The target was a DoxX family protein from Actinomycetes.

Target sequence: MSSHTAFPTDKISIAGTGLAIVGASHFVAPQAFAPITSPLFPDNTRAWTLRNGGAETAIGMALTDRRTRPIGWFGLAAYLGFLGFRALQAQR

Starting nanobody, numbered sequentially along the chain: QVQLVESGGGSAQPGGSLRLSCAVSGSISTIDLMGWFRQAPGKQRELVARIDAFDGKINYADSVKGRFTISRDNGWNTVYLQSNSLKPEDSAVYYCNVEAFNGVFGPDYDYWGQGTQVTVSS

Predicted structure:
Amino acid sequence: MSSHTAFPTDKISIAGTGLAIVGASHFVAPQAFAPITSPLFPDNTRAWTLRNGGAETAIGMALTDRRTRPIGWFGLAAYLGFLGFRALQAQR
Amino acid sequence: QVQLVESGGGSAQPGGSLRLSCAVSGSISTIDLMGWFRQAPGKQRELVARIDAFDGKINYADSVKGRFTISRDNGWNTVYLQSNSLKPEDSAVYYCNVEAFNGVFGPDYDYWGQGTQVTVSS
């Protein structure tokens, strides 16, 4: 009778890696993100696409490593707050 | 070096039409915006129409919506303004404006033409 010991899956590390990949994708195909970026950033949309991609890459990488994860959570909260503020401005 | 040359201005009667053109020449980076501004004597320069080369969005001033149409060629070398149903209030110097990408953190390069006069008789 054999038993399996599975290593715990670090779901936050997987999500962090996914976010970093999405962030990095902004630099490969920035115009693909225009429908997402344009409503919140109608001015300088190309630059904001790249800025947001950089921020998401950095936050995703910080979440992936347990040592930097607290910084990643703070960065994510700040980033989402910023996007929420921009979304409220776009409704005016 | 970059040059913007406007053409197609002139005089029109009310209800008439003019087609403005702006040719872009020289070494220019990726274009983000092309558009038209106008300035009447004693007034501040105002946006008329603008097209975003990155997301394709077009913006018009409320005063020209439904009457003016902005367009461009496939290569972004020329931007056009089809100005229909002209009114005396549309009389101004019309300026071509092009904004070109200058990196993630810098403001775009900003280029202006010399201006072309549009006069609509009252």
């Amino acid at each position: 009778m054999s038993s399996h010991t599975a290593f715990p899956t670090d779901k936050i590390s997987i999500a962090g890696t996914g976010l970093a990949i999405v962030g990095a994708s902004h630099f490969v195909a920035p115009q693909a993100f225009a429908p997402i970026t344009s409503p919140l950033f109608p001015d300088n949309t190309r630059a904001w696409t790249l800025r947001n991609g950089g921020a998401e890459t950095a936050i995703g990488m910080a979440l992936t490593d347990r040592r930097t994860r607290p910084i990643g959570w703070f960065g994510l909260a700040a980033y989402l707050g910023f996007l929420g503020f921009r979304a409220l401005q776009a409704q005016r | 070096q970059v040059q913007l040359v406007e053409s197609g201005g002139g005089s029109a009667q009310p209800g008439g039409s003019l087609r403005l053109s702006c040719a872009v020449s020289g070494s220019i980076s990726t274009i983000d915006l092309m558009g038209w501004f106008r300035q009447a004597p004693g007034k501040q320069r105002e946006l008329v129409a603008r097209i975003d080369a990155f997301d394709g969005k077009i913006n018009y001033a409320d005063s020209v919506k439904g009457r003016f149409t902005i367009s461009r060629d496939n290569g972004w070398n020329t931007v056009y303004l089809q100005s229909n149903s002209l009114k005396p209030e549309d009389s101004a110097v019309y300026y071509c404006n092009v904004e070109a990408f200058n990196g993630v953190f810098g403001p775009d390069y900003d280029y202006w033409g010399q201006g072309t006069q549009v006069t609509v008789s009252s």

Every structure and every gain or loss in binding was a computer prediction, and none was checked by experiment.

## Variant 1: positions 31 and 50

We began with I31→L in the nanobody's CDR1 and R50→Y in its CDR2. I31 only grazed target R46, while R50 formed a salt bridge with D43 in a target loop.

With these swaps, predicted binding came out far weaker than for the parent, our best design so far. No reliable bound structure emerged. Tyrosine cannot supply arginine's positive charge, so losing the bridge was a plausible cause, though leucine may have contributed. We kept the starting design.

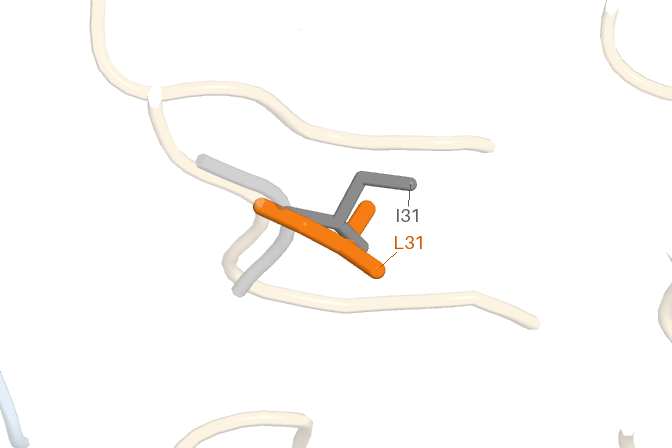
Binder swap I31→L, with no target residue near enough to draw; close-ups show old side chains in gray, new ones in orange and target residues in blue. Throughout, dashed lines are the polar contacts of just the one model drawn; some don't hold up in repeat predictions, and the text doesn't count them.

## Variant 2: positions 55, 99 and 105

Next came D55→N in CDR2, with E99→K and F105→W in CDR3. D55 lay against target S38 and hydrogen-bonded to it, E99 had no lasting contact, and F105 brushed target R51.

These swaps likely made the nanobody a tighter binder. N55 still rested on target S38 but hydrogen-bonded to T45, W105 lay against target R51, and K99 made no lasting contact. An amide can donate hydrogen bonds as well as accept them, and an indole offers arginine a broad face. Either could have helped, as could the change in charge. All three swaps entered the new parent.

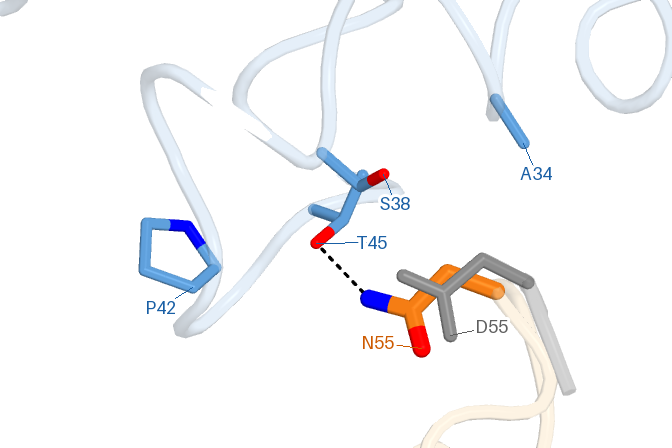
Binder swap D55→N beside target A34, S38, P42 and T45.

## Variant 3: positions 57, 101 and 103

Here we had K57→Q in CDR2, plus F101→Q and G103→L in CDR3. K57 skimmed target S38 and G103 skimmed A47, while F101 sat against the target's helical R46, A47 and L50.

Following these swaps, the complex showed severely impaired binding in the prediction, with no dependable pose. Polar glutamine probably suited that largely nonpolar patch poorly, and leucine may have crowded the space glycine left open. The parent stayed.

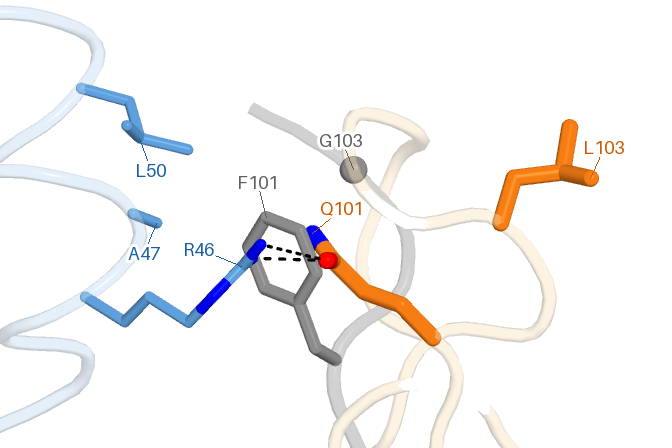
Binder swaps F101→Q and G103→L near target R46, A47 and L50.

## Variant 4: positions 101 and 105

Both F101→M and W105→Q removed rings from CDR3. F101 had covered target R46, A47 and L50, and W105 had leaned on target R51.

The pair appeared highly detrimental to predicted binding, and the nanobody could not be placed with confidence. Methionine remains hydrophobic, but perhaps two flexible chains could not replace two flat faces. Neither swap was kept.

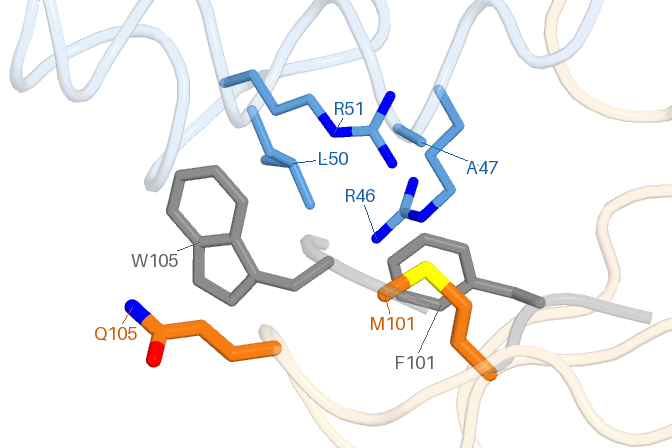
Binder swaps F101→M and W105→Q with target R46, A47, L50 and R51.

## Variant 5: positions 31 and 104

This variant combined I31→V in CDR1 with V104→P in CDR3. I31 had scarcely reached target R46. V104 touched target L50 and R51, and its backbone hydrogen-bonded to R51.

With these swaps, modelled binding came out stronger than for the parent. The backbone of V31 now hydrogen-bonded to target R46. P104 kept the L50 contact and the backbone bond, though it no longer pressed against R51. The smaller valine may have let CDR1 approach, and proline may have stiffened CDR3 in a useful shape. Both were carried forward.

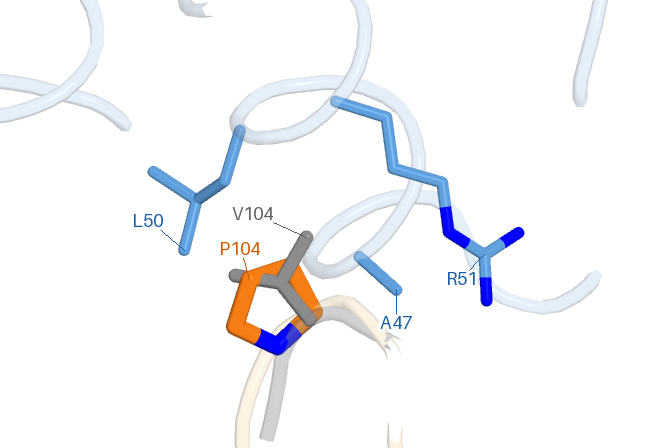
Binder swap V104→P next to target A47, L50 and R51.

## Variant 6: positions 31, 101 and 105

Then came V31→I, F101→W and W105→D. V31 supplied the backbone bond to target R46, F101 rested on target R46, A47 and L50, and W105 on target R51.

The trio likely made a much looser binder. I31 lost the backbone bond, yet W101 reached the same residues as phenylalanine, D105 formed a salt bridge with target R51, and binder N55 gained a hydrogen bond to target S38. These contacts hardly explained so large a drop. We retained the parent.

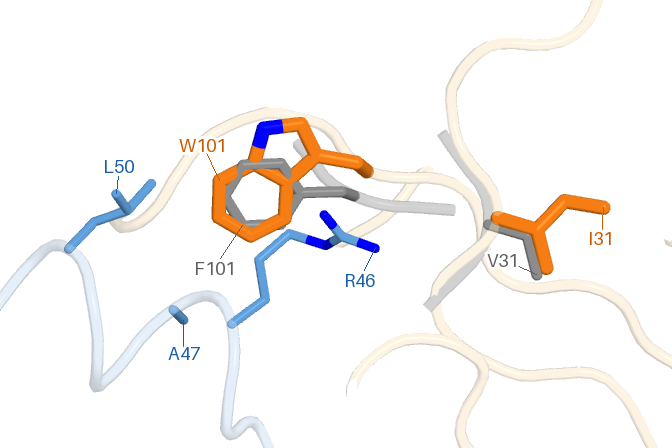
Binder swaps F101→W and V31→I around target R46, A47 and L50.

## Variant 7: positions 33 and 105

The swaps were L33→Y in CDR1 and W105→F in CDR3. L33 had no persistent contact, and W105 lay on target R51.

Following this pair, the complex showed improved predicted binding. Y33 hydrogen-bonded to the backbone of target N44, and F105 still lay on R51. Elsewhere, binder T30 settled against target R46, and binder K57 formed a salt bridge with target D43. Tyrosine's reach and hydroxyl plausibly secured the target loop, although its effect was not isolated. This became the parent.

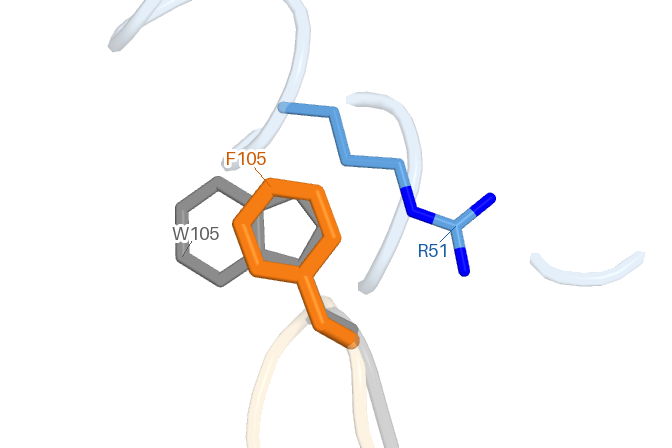
Binder swap W105→F beside target R51.

## Variant 8: positions 50, 55 and 101

We turned to R50→N, N55→Q and F101→W. Binder R50 paired with target D43. N55 by now hydrogen-bonded to target S38, T45 and the P42 backbone, while F101 covered target R46, A47 and L50.

The combination appeared very harmful to computed binding and gave no trustworthy pose. Asparagine removed the charge at 50, and glutamine's extra carbon may have pushed the amide at 55 past its partners. The parent stood.

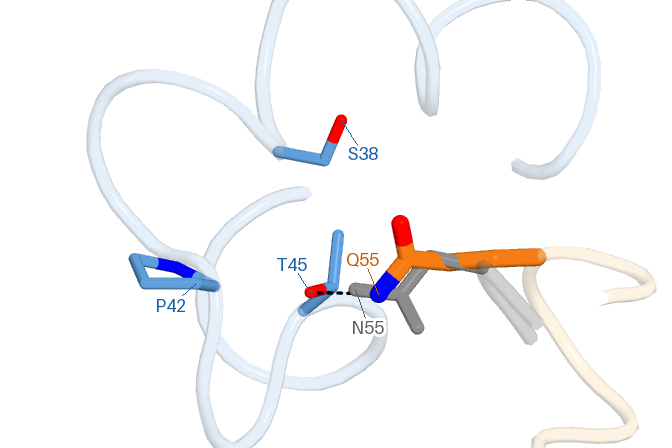
Binder swap N55→Q among target S38, P42 and T45.

## Variant 9: positions 50 and 101

R50→F replaced the charged partner of target D43, and F101→L replaced the ring lying on target R46, A47 and L50.

With these swaps, predicted binding came out far below the parent's, without a settled pose. As with tyrosine and asparagine, a neutral residue at 50 presumably left D43 short of a partner, but leucine could also have mattered. We dropped both.

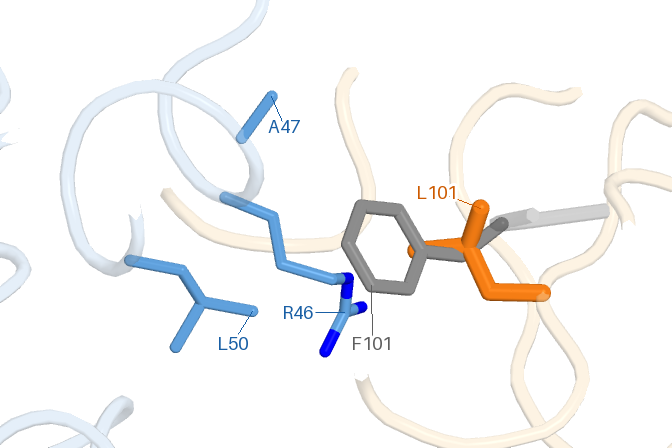
Binder swap F101→L near target R46, A47 and L50.

## Variant 10: positions 33, 101 and 102

This variant carried Y33→L, F101→L and, in CDR3, N102→R. Y33 bonded to the backbone of target N44, F101 met target R46, A47 and L50, and N102 had no regular partner.

These swaps likely loosened binding greatly, and no convincing complex formed. Leucine at 33 had been compatible with a bound pose earlier, so suspicion fell more on the lost ring at 101, or on added positive charge near the target's arginines. None was kept.

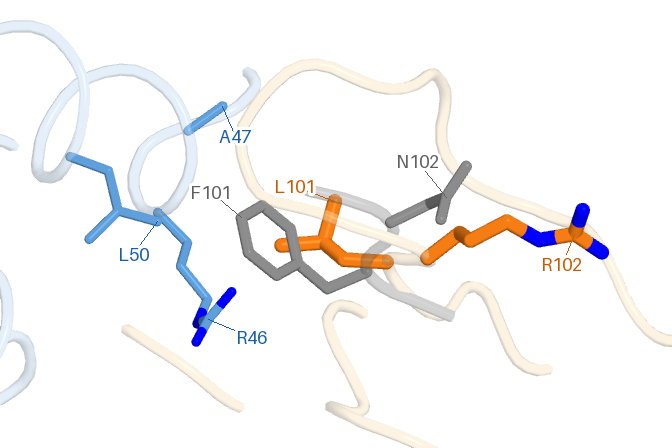
Binder swaps F101→L and N102→R with target R46, A47 and L50.

## Variant 11: positions 33 and 101

Y33→N shortened the side chain that reached the target's N44 backbone. F101→M put a flexible chain where the ring met target R46, A47 and L50.

Following these swaps, modelled binding was badly impaired and the pose was uncertain. Asparagine can hydrogen-bond but may have fallen short, and methionine again may have fitted less well than a ring. The parent remained.

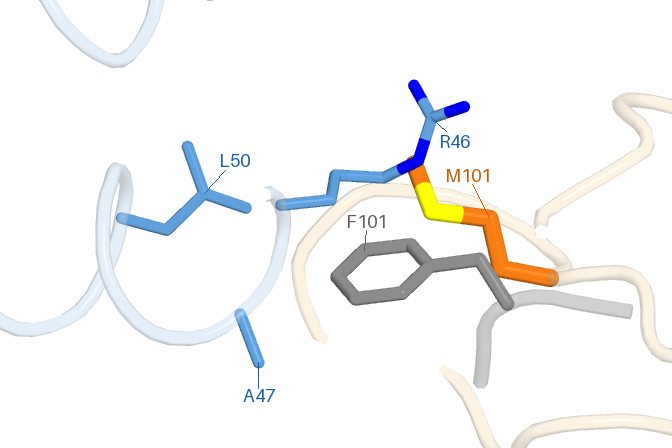
Binder swap F101→M beside target R46, A47 and L50.

## Variant 12: positions 33 and 54

Y33→L came with F54→H in CDR2. Y33 held the backbone of target N44, while F54 nestled among the target's helical P30, Q31, A34, T45, R46 and T49.

The pair appeared strongly detrimental to predicted binding, leaving no reliable pose. Smaller, more polar histidine probably filled that site poorly, on top of the missing tyrosine hydroxyl. Both were discarded.

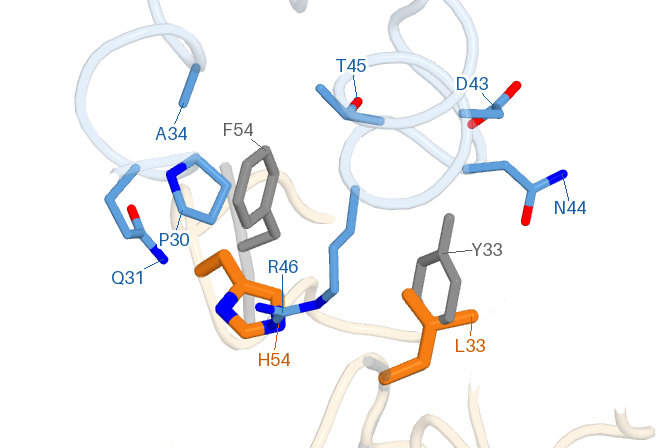
Binder swaps F54→H and Y33→L with target P30, Q31, A34, D43, N44, T45 and R46.

## Variant 13: positions 52 and 54

D52→L and F54→W both lay in CDR2. D52 lightly touched target P42, N44 and T45, and F54 filled the site between target P30, Q31, A34, T45, R46 and T49.

With these swaps, computed binding came out much weaker, and the pose shifted. L52 just grazed target P42. W54 left target P30 and T49, reached P35 and S38, and made a backbone hydrogen bond to Q31. Binder D32 and Y33 found other contacts, but the D32 salt bridge to target R46 disappeared, as did the bonds from Y33 and N55 to the target loop's backbone. The bulkier ring may have levered the nanobody out of position. We kept the parent.

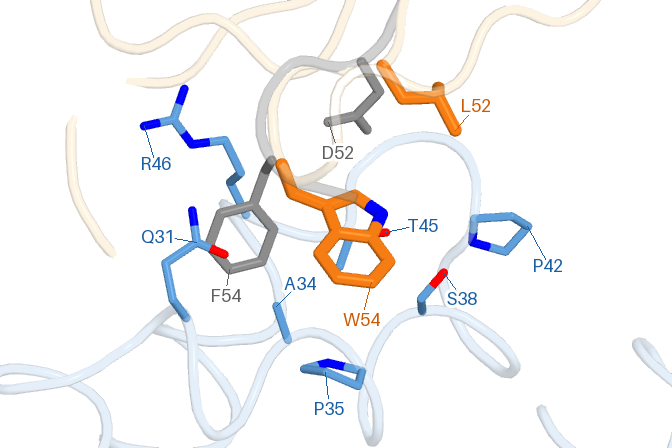
Binder swaps F54→W and D52→L with target Q31, A34, P35, S38, P42, T45 and R46.

## Variant 14: positions 33 and 54

Here the swaps were Y33→S and F54→E. The tyrosine had bonded to the target's N44 backbone, and the phenylalanine had lain between the helical stretches bearing target A34 and T45.

They likely made a far looser binder, with no credible pose. Serine kept a hydroxyl without the reach, and burying glutamate was probably costly even with target R46 nearby. The parent was unchanged.

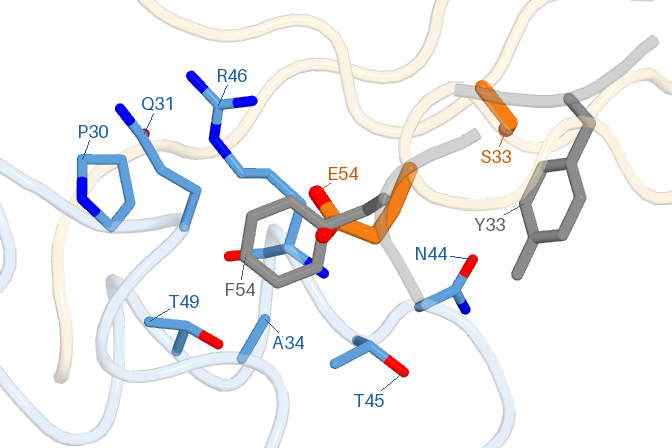
Binder swaps F54→E and Y33→S with target P30, Q31, A34, N44, T45, R46 and T49.

## Variant 15: positions 33 and 101

Y33→A trimmed away the partner of target N44, while F101→W enlarged the ring on target R46, A47 and L50.

Following these swaps, predicted binding was heavily impaired. W101 kept the same neighbors, but A33 made no stable contact. Binder T30 lost target R46, and binder K57 lost its bridge to target D43. Both contacts had arrived with Y33, suggesting that tyrosine supported its surroundings, though tryptophan could have shared the blame. Neither swap stayed.

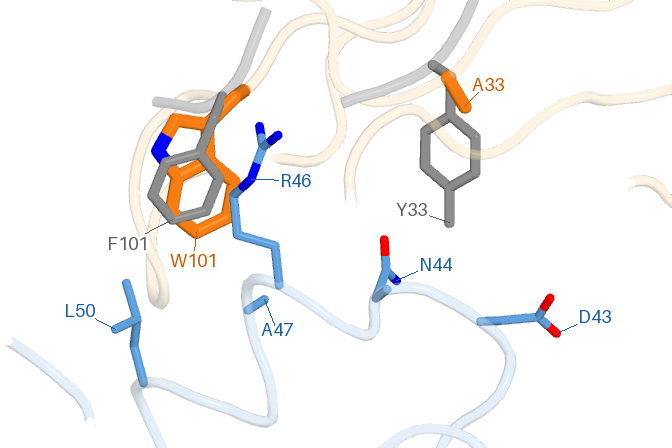
Binder swaps F101→W and Y33→A with target D43, N44, R46, A47 and L50.

## Variant 16: positions 32, 54 and 101

D32→S in CDR1 joined F54→K and F101→I. All three original residues met target R46, D32 through a salt bridge and the rings by lying against it.

The set appeared deeply detrimental to modelled binding, and no firm pose was found. It removed the arginine's counter-charge and both rings while bringing in a positive lysine, any of which might have hurt. We stayed with the parent.

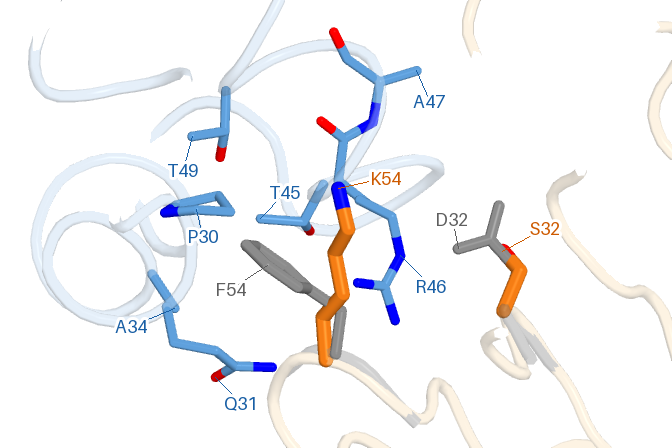
Binder swaps F54→K and D32→S with target P30, Q31, A34, T45, R46, A47 and T49.

## Variant 17: positions 33, 101 and 104

Next were Y33→S, F101→E and P104→Q. Y33 bonded to the target's N44 backbone. F101 and P104 shared target L50, and the P104 backbone bonded to target R51.

With these swaps, predicted binding came out far weaker, and the nanobody's placement was unresolved. Charged and polar side chains probably made poor cover for L50, and CDR3 may have become floppier without proline. None was adopted.

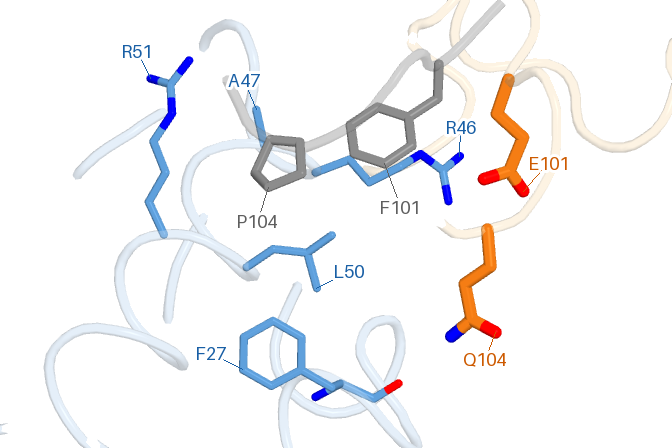
Binder swaps P104→Q and F101→E with target F27, R46, A47, L50 and R51.

## Variant 18: positions 101 and 105

F101→W was paired with F105→D. The first ring rested on target R46, A47 and L50, the second on target R51.

The pair likely made a much looser binder. W101 kept those contacts, D105 formed a salt bridge with R51, and binder P104 gained target A47, while binder T30 lost target R46. Again the contacts explained little. Perhaps an exposed salt bridge was worth less than a ring against arginine, or tryptophan strained the fit. The parent held.

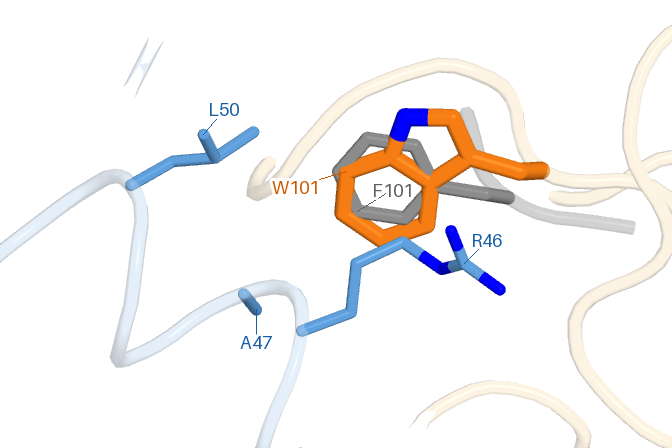
Binder swap F101→W against target R46, A47 and L50.

## Variant 19: positions 54, 55 and 105

This variant brought together F54→W, N55→T and F105→E. F54 occupied the site around target A34 and T45, N55 bonded to target S38, T45 and the P42 backbone, and F105 lay on target R51.

Following these swaps, the complex showed greatly impaired predicted binding and no dependable pose. Tryptophan may again have been too bulky, threonine probably could not reproduce the amide's bonds, and glutamate gave up a ring. We kept the parent.

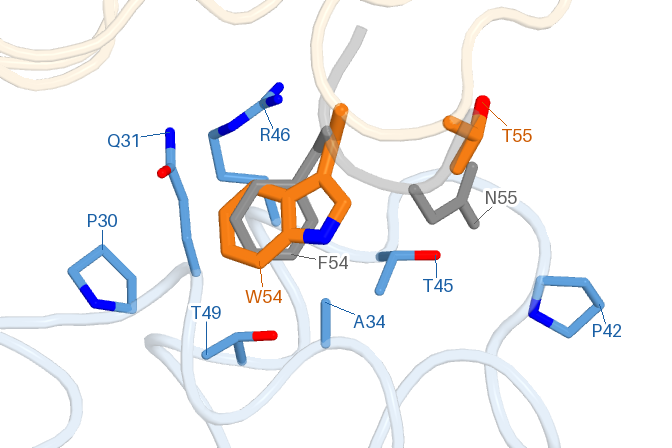
Binder swaps F54→W and N55→T with target P30, Q31, A34, P42, T45, R46 and T49.

## The resulting design

The best design was variant 7, which differed from the start by I31→V, L33→Y, D55→N, E99→K and V104→P. Its predicted binding was far better than the starting nanobody's, although confidence in the modelled interface was only moderate.

Its sequence: QVQLVESGGGSAQPGGSLRLSCAVSGSISTVDYMGWFRQAPGKQRELVARIDAFNGKINYADSVKGRFTISRDNGWNTVYLQSNSLKPEDSAVYYCNVKAFNGPFGPDYDYWGQGTQVTVSS

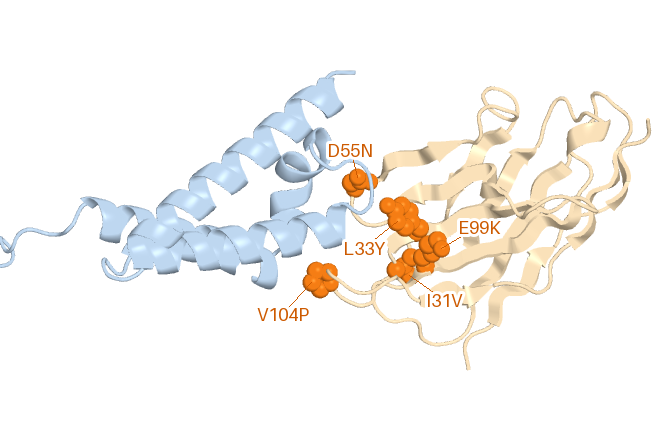
The whole final complex, with the target in pale blue, the binder in pale orange and side chains that differ from the start as orange spheres.

So what did this target want? Since swaps always came in groups, no position was tested alone, but the predictions favored a consistent arrangement. Phenylalanines at binder 54 and 101 covered the helical surface around target R46, which binder D32 met with a negative charge, helped by T30 and the V31 backbone. At target L50 and R51, they favored a compact nonpolar residue at binder 104, proline in the best design, and an aromatic ring at 105.

The target's loop called for polar partners. The predictions favored positive charges at binder 50 and 57 for target D43, tyrosine at 33 to reach the N44 backbone, and asparagine at 55 to link the P42 backbone with nearby S38 and T45.

They disfavored variants that neutralized binder 50, shortened 33, put an acid at 105, or replaced phenylalanine at 54 or 101 with anything tried, even tryptophan. A new salt bridge or a larger ring was no guarantee of better predicted binding.